# Nanobody design against a bacterial carrier domain-containing protein

The target was a bacterial carrier domain-containing protein, possibly just one domain of it. The site was a mostly helical surface of hydrophobic side chains mixed with polar and charged ones.

Target sequence: MRLAALPLTPNGKLDRKALPAPDDSAASSQPFEAPCGEVEERLARIWSELLDLPRVGRHDDFFALGGHSLLAVRLIERMRHEDLHADVASIFTAVSLAELARATTRLKEILL

Starting nanobody, 125 residues: EVQLQASGGGFVQPGGSLRLSCAASGYPLEFLDVGWFRQAPGKEREFVSAIGGVRRPGTYYADSVKGRFTISRDNSKNTVYLQMNSLRAEDTATYYCAPTFLDSAGNFASEYDYWGQGTQVTVSS

A model of the two together, with the target as the first chain:
Amino acid sequence: MRLAALPLTPNGKLDRKALPAPDDSAASSQPFEAPCGEVEERLARIWSELLDLPRVGRHDDFFALGGHSLLAVRLIERMRHEDLHADVASIFTAVSLAELARATTRLKEILL
Amino acid sequence: EVQLQASGGGFVQPGGSLRLSCAASGYPLEFLDVGWFRQAPGKEREFVSAIGGVRRPGTYYADSVKGRFTISRDNSKNTVYLQMNSLRAEDTATYYCAPTFLDSAGNFASEYDYWGQGTQVTVSS
Repeated sequence: MRLAALPLTPNGKLDRKALPAPDDSAASSQPFEAPCGEVEERLARIWSELLDLPRVGRHDDFFALGGHSLLAVRLIERMRHEDLHADVASIFTAVSLAELARATTRLKEILL
Repeated sequence: EVQLQASGGGFVQPGGSLRLSCAASGYPLEFLDVGWFRQAPGKEREFVSAIGGVRRPGTYYADSVKGRFTISRDNSKNTVYLQMNSLRAEDTATYYCAPTFLDSAGNFASEYDYWGQGTQVTVSS
């Protein structure tokens, strides 16, 4: 197979060796630690469903586990459906489930 | 719900220009990888161009449009634009915008659920 020595191109030229694979080993280099608290538990369930993983630990990074922009849109939609609210920037910048959970609030305000 | 809406299509003579817009409400487009795709009657959807978000900066073009089309983003208007110059009959299609991602083969892809109504571009003498 002939390789283009160029960076990844979006026009269909494939260079699998030039792609950094989503690095599951880097995302899982920390020991597994179960989600702590209701927000972390709910987020972990959502992440596991979206990413098709059997479990998600509190130190896992959504994007390192294989997340991307489309799944982030789905994550936001799922969070809103469950009345979990975070700034969109936090979803794209959080480095762990626990960090996102700290930036997430449950919408339980009485105001209608 | 997050909705991306394409607009700005029309009828144009070969060699003409159009600018398409992709707008969203309720979601800052600056964080998303946004792609333009097109579909001619009886053909499969094909990738046209993409602009990366914070996790994948840059602009990307299919070979067939490189040098003629320019993608850009205006975060103050929460809008992505596709400037199409030197249009040809082969550019005739319905154009869609959607969140995009790189699949395992390194190609930009999207899911049907997130693209709205397209905008028709017709290039005809």

Nothing was measured in the lab: structures were predicted, and every effect was judged from a computed interface score. Numbering runs sequentially along each chain, without an antibody scheme. All replacements were in the nanobody, and each variant was built from and compared with the incumbent, the best design so far.

## Phenylalanine 31 to tyrosine, leucine 102 to lysine, alanine 105 to glycine

The modelled interface was essentially unchanged, and the starting design remained the incumbent. In CDR1, Tyr31 kept the phenylalanine's packing against target Ala89 and Phe92 and added Val88. Neither CDR3 position held a steady contact.

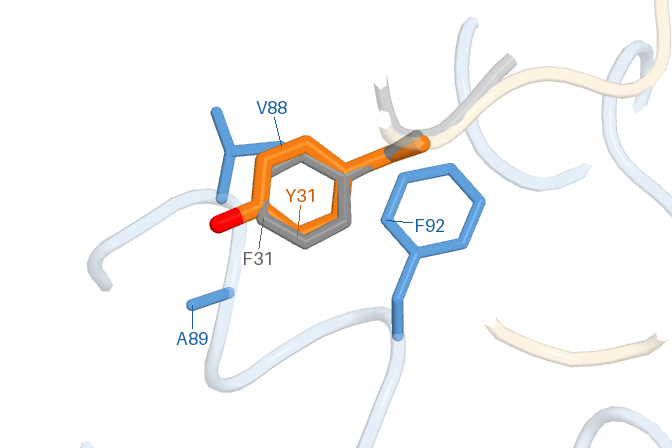
Phenylalanine 31 (gray) to tyrosine (orange), beside target Val88, Ala89 and Phe92 (blue). Here and below, any dashes link polar atoms that lie close in one sampled model; the text counts only contacts that most of the models share.

## Tyrosine 27 to glutamate, aspartate 33 to serine, glycine 106 to alanine

Predicted affinity was lower, and the model could not place the nanobody reliably. In CDR1, Tyr27 had covered target Val73, Ile76 and Val88, while Asp33 had rested against target Ser69. A carboxylate probably suited that hydrophobic patch poorly.

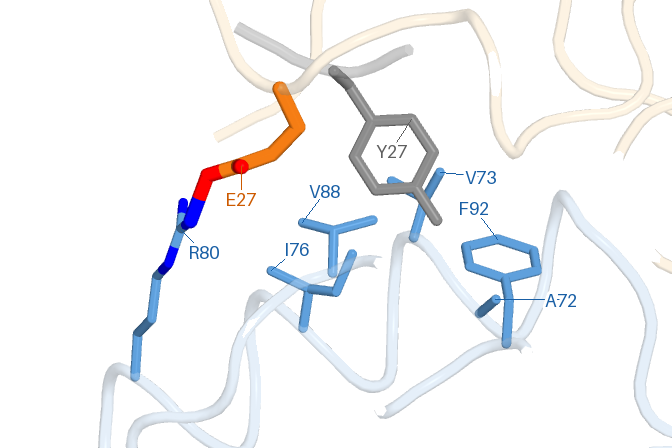
Tyrosine 27 to glutamate, near target Val73, Ile76 and Val88.

## Phenylalanine 31 to threonine, phenylalanine 108 to isoleucine, glutamate 111 to arginine

The modelled interface deteriorated, leaving the pose uncertain. Glu111 in CDR3 had formed a salt bridge with target Arg74, which another arginine would be expected to repel. Losing the ring at 31 may also have mattered.

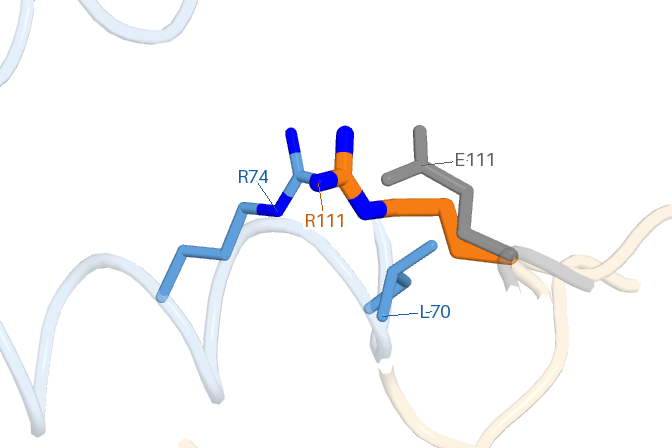
Glutamate 111 to arginine, overlaid on the earlier pose with target Leu70 and Arg74.

## Glycine 26 to lysine, leucine 32 to glutamate, alanine 105 to serine

This variant was far inferior by the score and had no dependable pose. Gly26 had grazed target Arg80, and Leu32 had packed against target Ser69. Lysine near arginine, or a charge replacing leucine, could have been responsible.

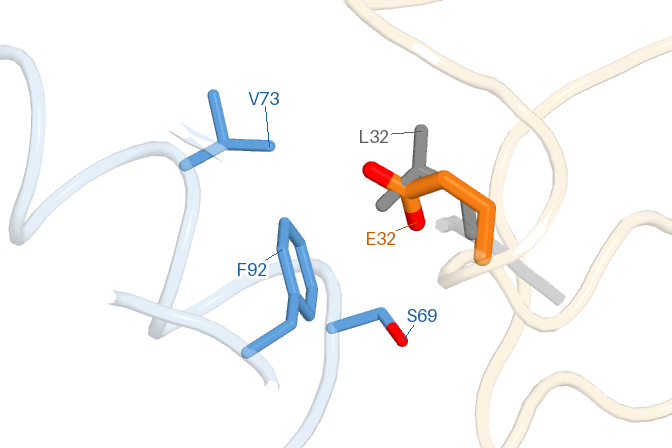
Leucine 32 to glutamate, near target Ser69, Val73 and Phe92.

## Arginine 55 to phenylalanine, glycine 106 to alanine, tyrosine 114 to valine

Predicted affinity was lower, with no convincing placement. Arg55 in CDR2 had contacted target Phe63 and the Phe92 backbone. Tyr114 in CDR3 had spanned target Leu70, Val73, Arg74 and Glu77, hydrogen-bonding to the last. Valine probably lacked the reach to substitute.

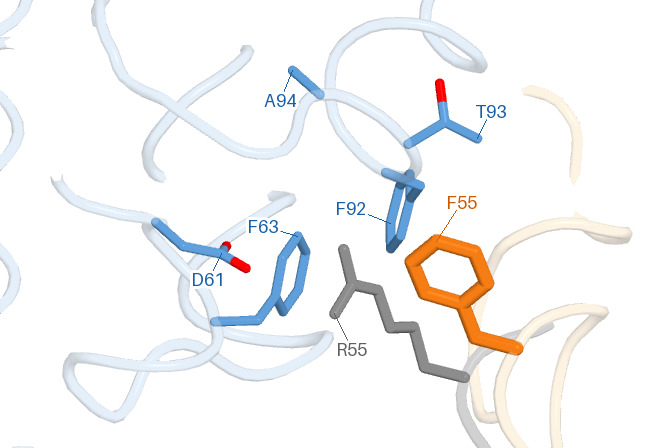
Arginine 55 to phenylalanine, overlaid on the earlier pose with target Phe63 and Phe92.

## Leucine 32 to valine, aspartate 33 to valine, tyrosine 114 to glycine

The modelled interface deteriorated and the pose became unreliable. Glycine removed the broadly packed Tyr114 side chain, a plausible cause, although both residues lying against target Ser69 changed too.

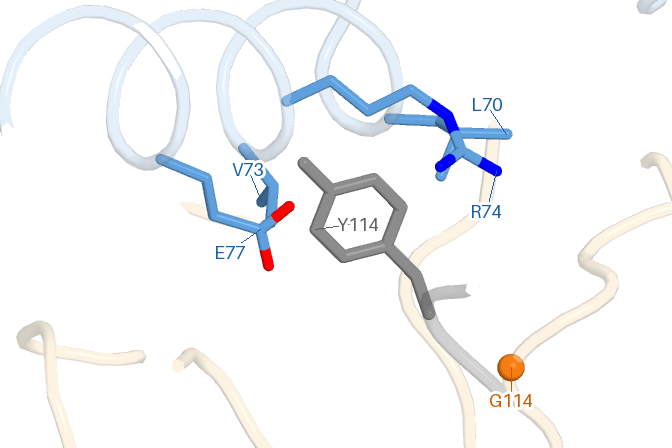
Tyrosine 114 to glycine, beside target Leu70, Val73, Arg74 and Glu77.

## Tyrosine 27 to aspartate, proline 28 to threonine, proline 99 to serine

Predicted affinity was much lower, and no trustworthy pose emerged. Pro28 had touched target Val88, and Pro99 target Leu70 and Val73. Counting Tyr27, three residues on hydrophobic surface became polar, and losing the prolines may have loosened both loops.

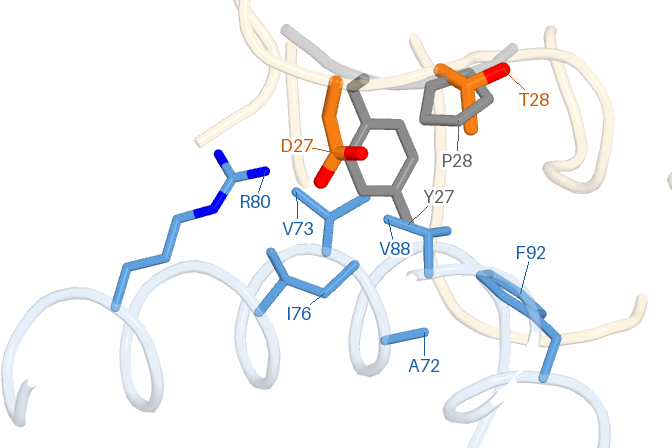
Tyrosine 27 to aspartate and proline 28 to threonine, overlaid on the earlier pose near target Val73, Ile76 and Val88.

## Phenylalanine 101 to tyrosine, glycine 106 to alanine, tyrosine 114 to proline

The modelled interface deteriorated sharply, without a settled pose. Phe101 had packed against target His68 and Leu70, and tyrosine preserved its ring. Proline at 114 was the likelier culprit, removing an aromatic side chain and constraining the backbone.

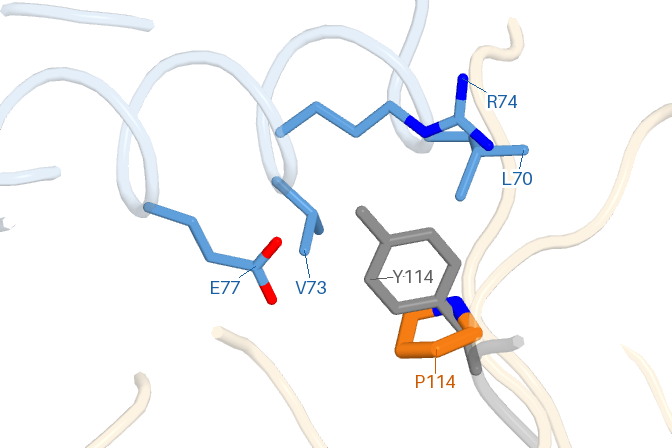
Tyrosine 114 to proline, overlaid on the earlier pose with target Leu70, Val73, Arg74 and Glu77.

## Arginine 56 to glycine, phenylalanine 101 to tyrosine, aspartate 113 to lysine

Superior by the score, this variant became the incumbent. Tyr101 still packed against target His68 and Leu70, and position 56 had no steady contact. Lys113 brushed target Glu77, where a positive charge plausibly fitted better than aspartate. As the pose shifted, Asp33 gained a hydrogen bond to target Ser69 and Tyr114 lost its packing on Glu77.

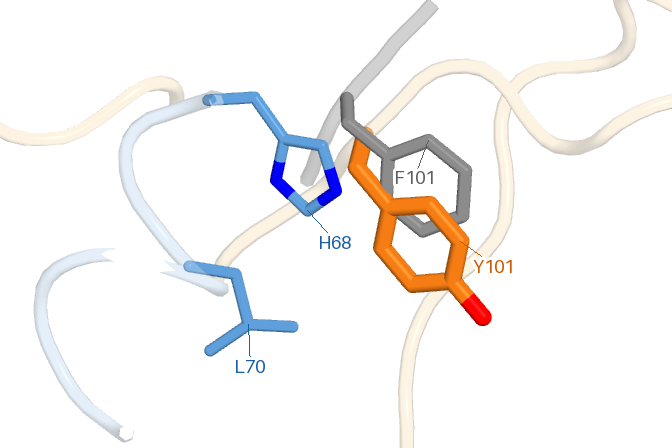
Phenylalanine 101 to tyrosine, beside target His68 and Leu70.

## Phenylalanine 31 to tyrosine, leucine 102 to glycine, aspartate 103 to glutamate

Predicted affinity was far lower, and the placement was uncertain. Tyr31 had been tolerated earlier, and neither CDR3 residue had steadily touched the target, so contacts offered no explanation. Glycine may have made the loop too flexible.

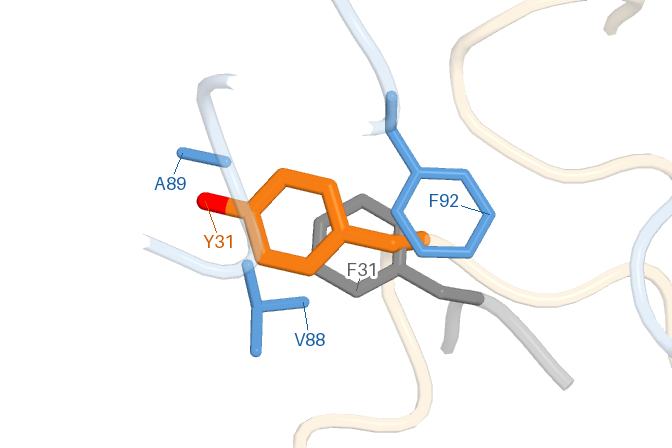
Phenylalanine 31 to tyrosine, near target Val88, Ala89 and Phe92.

## Phenylalanine 31 to tyrosine, serine 110 to threonine, tyrosine 112 to aspartate

The modelled interface improved, and all three replacements were carried forward. Tyr31 retained target Val88, Ala89 and Phe92, Thr110 just reached target Leu70, and Asp112 made no steady contact. The pose moved, costing Arg55 its bonds to target Asp61 and the Phe92 backbone. These contacts did not account for the gain.

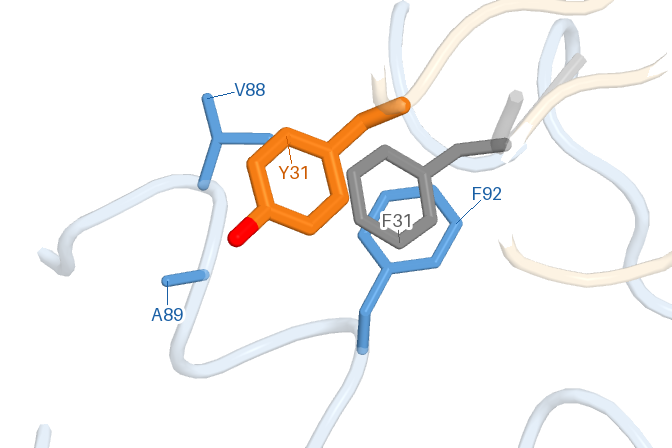
Phenylalanine 31 to tyrosine, against target Val88, Ala89 and Phe92.

## Tyrosine 101 to tryptophan, serine 104 to glutamine, alanine 105 to serine

This variant was inferior by the score. Trp101 kept target His68 and Leu70, but the pose shifted and Glu111 stopped packing on Leu70. With 104 and 105 lacking steady contacts, the bulkier ring may have caused the displacement.

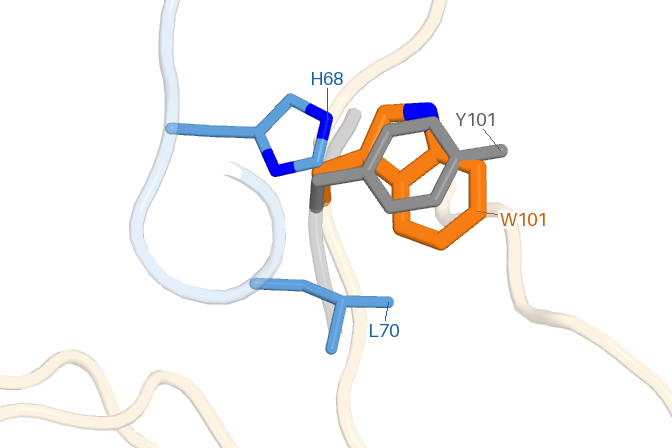
Tyrosine 101 to tryptophan, beside target His68 and Leu70.

## Tyrosine 27 to phenylalanine, threonine 100 to leucine, glutamate 111 to histidine

Predicted affinity was much lower, in a different pose. Phe27 exchanged target Ile76 for Phe92, and Leu100 made only glancing contacts. His111 lost both the packing on target Leu70 and the salt bridge to Arg74, again suggesting that an acid suited this position.

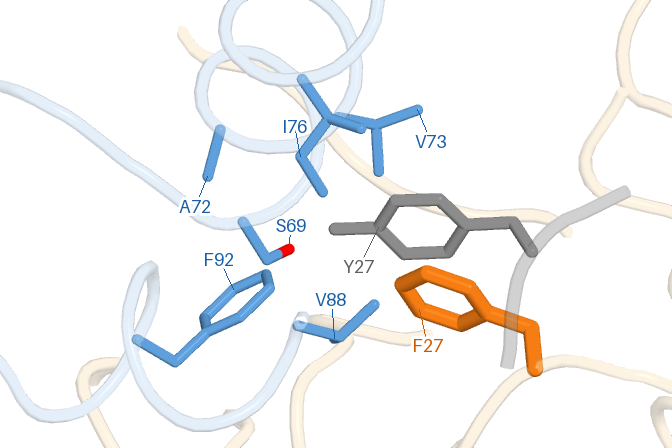
Tyrosine 27 to phenylalanine, near target Val73, Ile76, Val88 and Phe92.

## Leucine 29 to valine, leucine 32 to methionine, leucine 102 to arginine

Predicted affinity was higher, making this the new incumbent. Leu32 had only skimmed target Ser69 and Val73, whereas flexible Met32 packed on Val73, a possible source of the gain. Positions 29 and 102 had no steady contacts. Tyr114 regained packing on target Glu77, and Asp33 traded its backbone bond to Ser69 for packing.

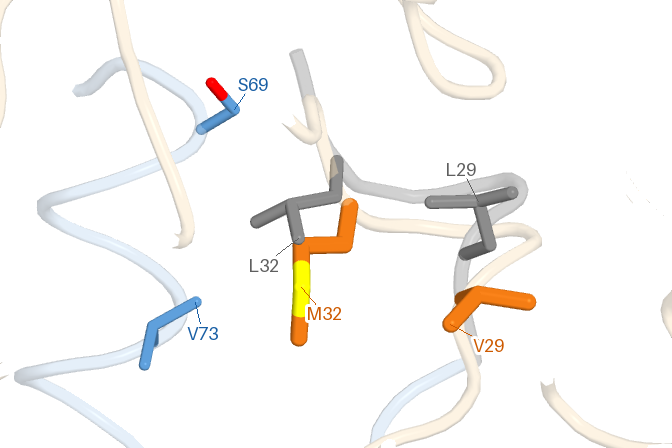
Leucine 32 to methionine and leucine 29 to valine, with target Ser69 and Val73.

## Glycine 26 to aspartate, proline 28 to phenylalanine, tyrosine 31 to lysine

The modelled interface deteriorated greatly. Position 26 lost its backbone hydrogen bond to target Arg80, Phe28 left target Val88 for Ala89, and Lys31 touched only target Phe92 and Thr93. Tyr27 and Met32 both left target Val73, suggesting that CDR1 had been unseated.

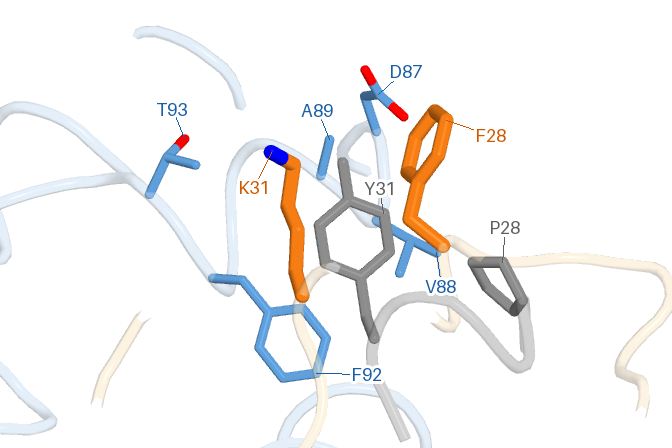
Tyrosine 31 to lysine and proline 28 to phenylalanine, near target Val88, Ala89, Phe92 and Thr93.

## Glycine 26 to methionine, proline 28 to tyrosine, proline 99 to leucine

By the score, this variant was far inferior. The backbone bond to target Arg80 disappeared, Tyr28 lost target Val88, and Leu99 touched target Val73 instead of Leu70. The pose shifted, perhaps because glycine and proline had maintained the loop shapes.

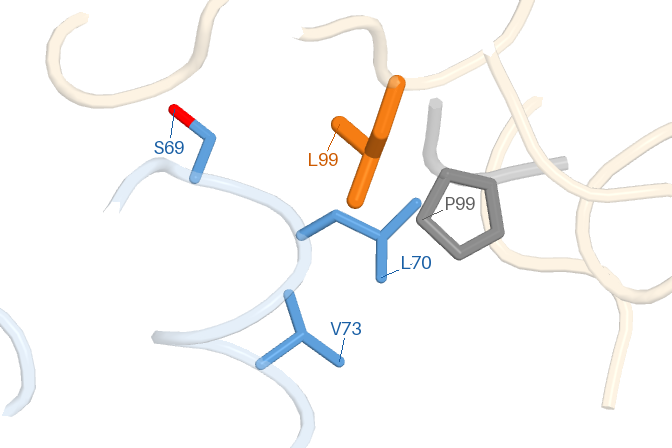
Proline 99 to leucine, near target Ser69, Leu70 and Val73.

## Proline 28 to valine, valine 54 to threonine, tyrosine 114 to aspartate

Predicted affinity was lower. Val28 kept target Val88, but polar Thr54 in CDR2 only grazed target Phe92, where valine had packed. In the shifted pose, Asp114 merely brushed target Leu70 and lost Val73 and Glu77, probably being too short and repelled by that glutamate.

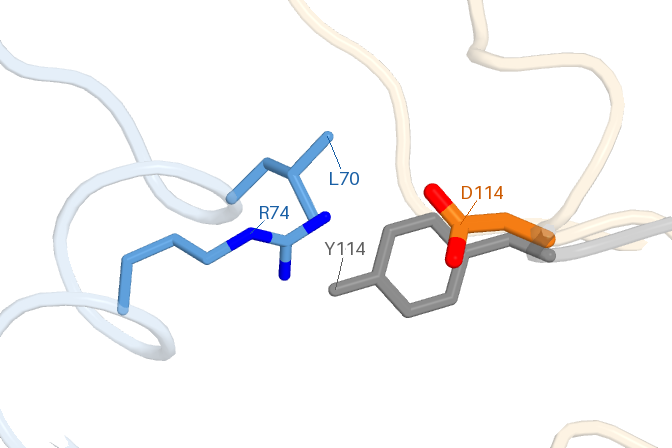
Tyrosine 114 to aspartate, with the old binder overlaid on the new pose beside target Leu70 and Arg74.

## Glycine 26 to serine, tyrosine 27 to glutamine, arginine 55 to threonine

The modelled interface deteriorated markedly and the pose moved. Ser26 lost the bond to target Arg80, and Thr55 kept target Phe63 but not Phe92. Gln27 abandoned target Ala72, Val73, Ile76 and Val88 for Arg80, likely the costliest loss.

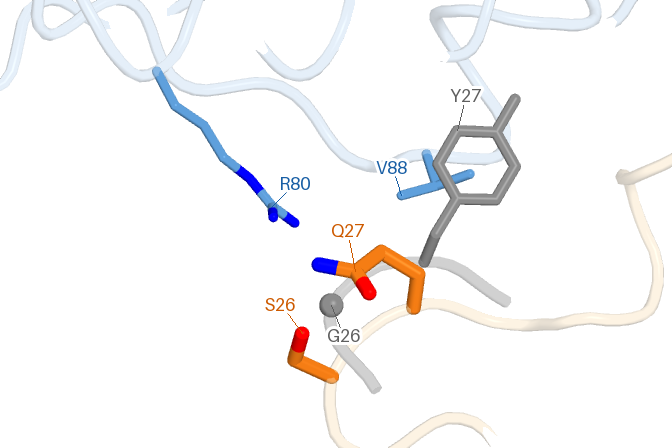
Tyrosine 27 to glutamine and glycine 26 to serine, with the old binder overlaid on the new pose near target Arg80 and Val88.

## Aspartate 33 to alanine, arginine 55 to threonine, lysine 113 to leucine

Predicted affinity was about level, so the incumbent stayed. Thr55 packed on target Phe63 and Phe92 as arginine had. Ala33 gave up the hydrogen bond to target Ser69, and Leu113 lost the salt bridge Lys113 had by then formed with target Glu77. Neither bond appeared essential in this combination.

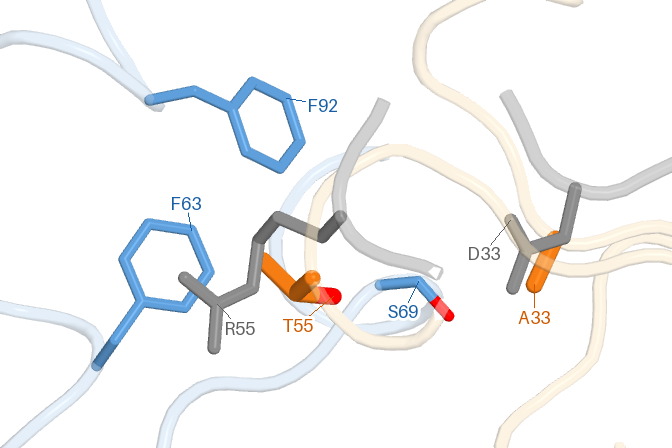
Arginine 55 to threonine and aspartate 33 to alanine, with target Phe63, Ser69 and Phe92.

## The final design

The best design was the variant that introduced Val29, Met32 and Arg102, having inherited Tyr31, Gly56, Tyr101, Thr110, Asp112 and Lys113. Its interface was confidently modelled and far superior to the start by the score.

Final sequence: EVQLQASGGGFVQPGGSLRLSCAASGYPVEYMDVGWFRQAPGKEREFVSAIGGVRGPGTYYADSVKGRFTISRDNSKNTVYLQMNSLRAEDTATYYCAPTYRDSAGNFATEDKYWGQGTQVTVSS

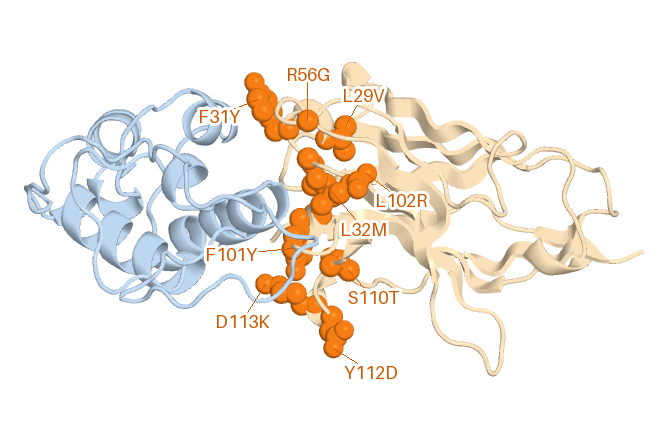
The final complex, with the target pale blue, the nanobody pale orange and side chains differing from the start as orange spheres.

## What the predictions favored

Replacements always came in threes, so individual roles remained inferences. The predictions favored aromatic rings on the target's hydrophobic surface: Tyr27 over Val73, Ile76 and Val88, and Tyr114 over Leu70 and Val73, with a hydrogen bond to Glu77. Phenylalanine or tyrosine served at 31, against target Ala89 and Phe92, and at 101, against target His68 and Leu70.

Around these, the preferred binder had methionine at 32 on target Val73, valine at 54 on target Phe92, and glutamate at 111 paired with target Arg74. It kept Gly26, Pro28 and Pro99, probably for loop shape as well as contact. Positions 33, 55 and 113 appeared more forgiving.

The predictions argued against small or charged substitutes for the interface aromatics, tryptophan at 101, a side chain at 26, and losing the acid at 111.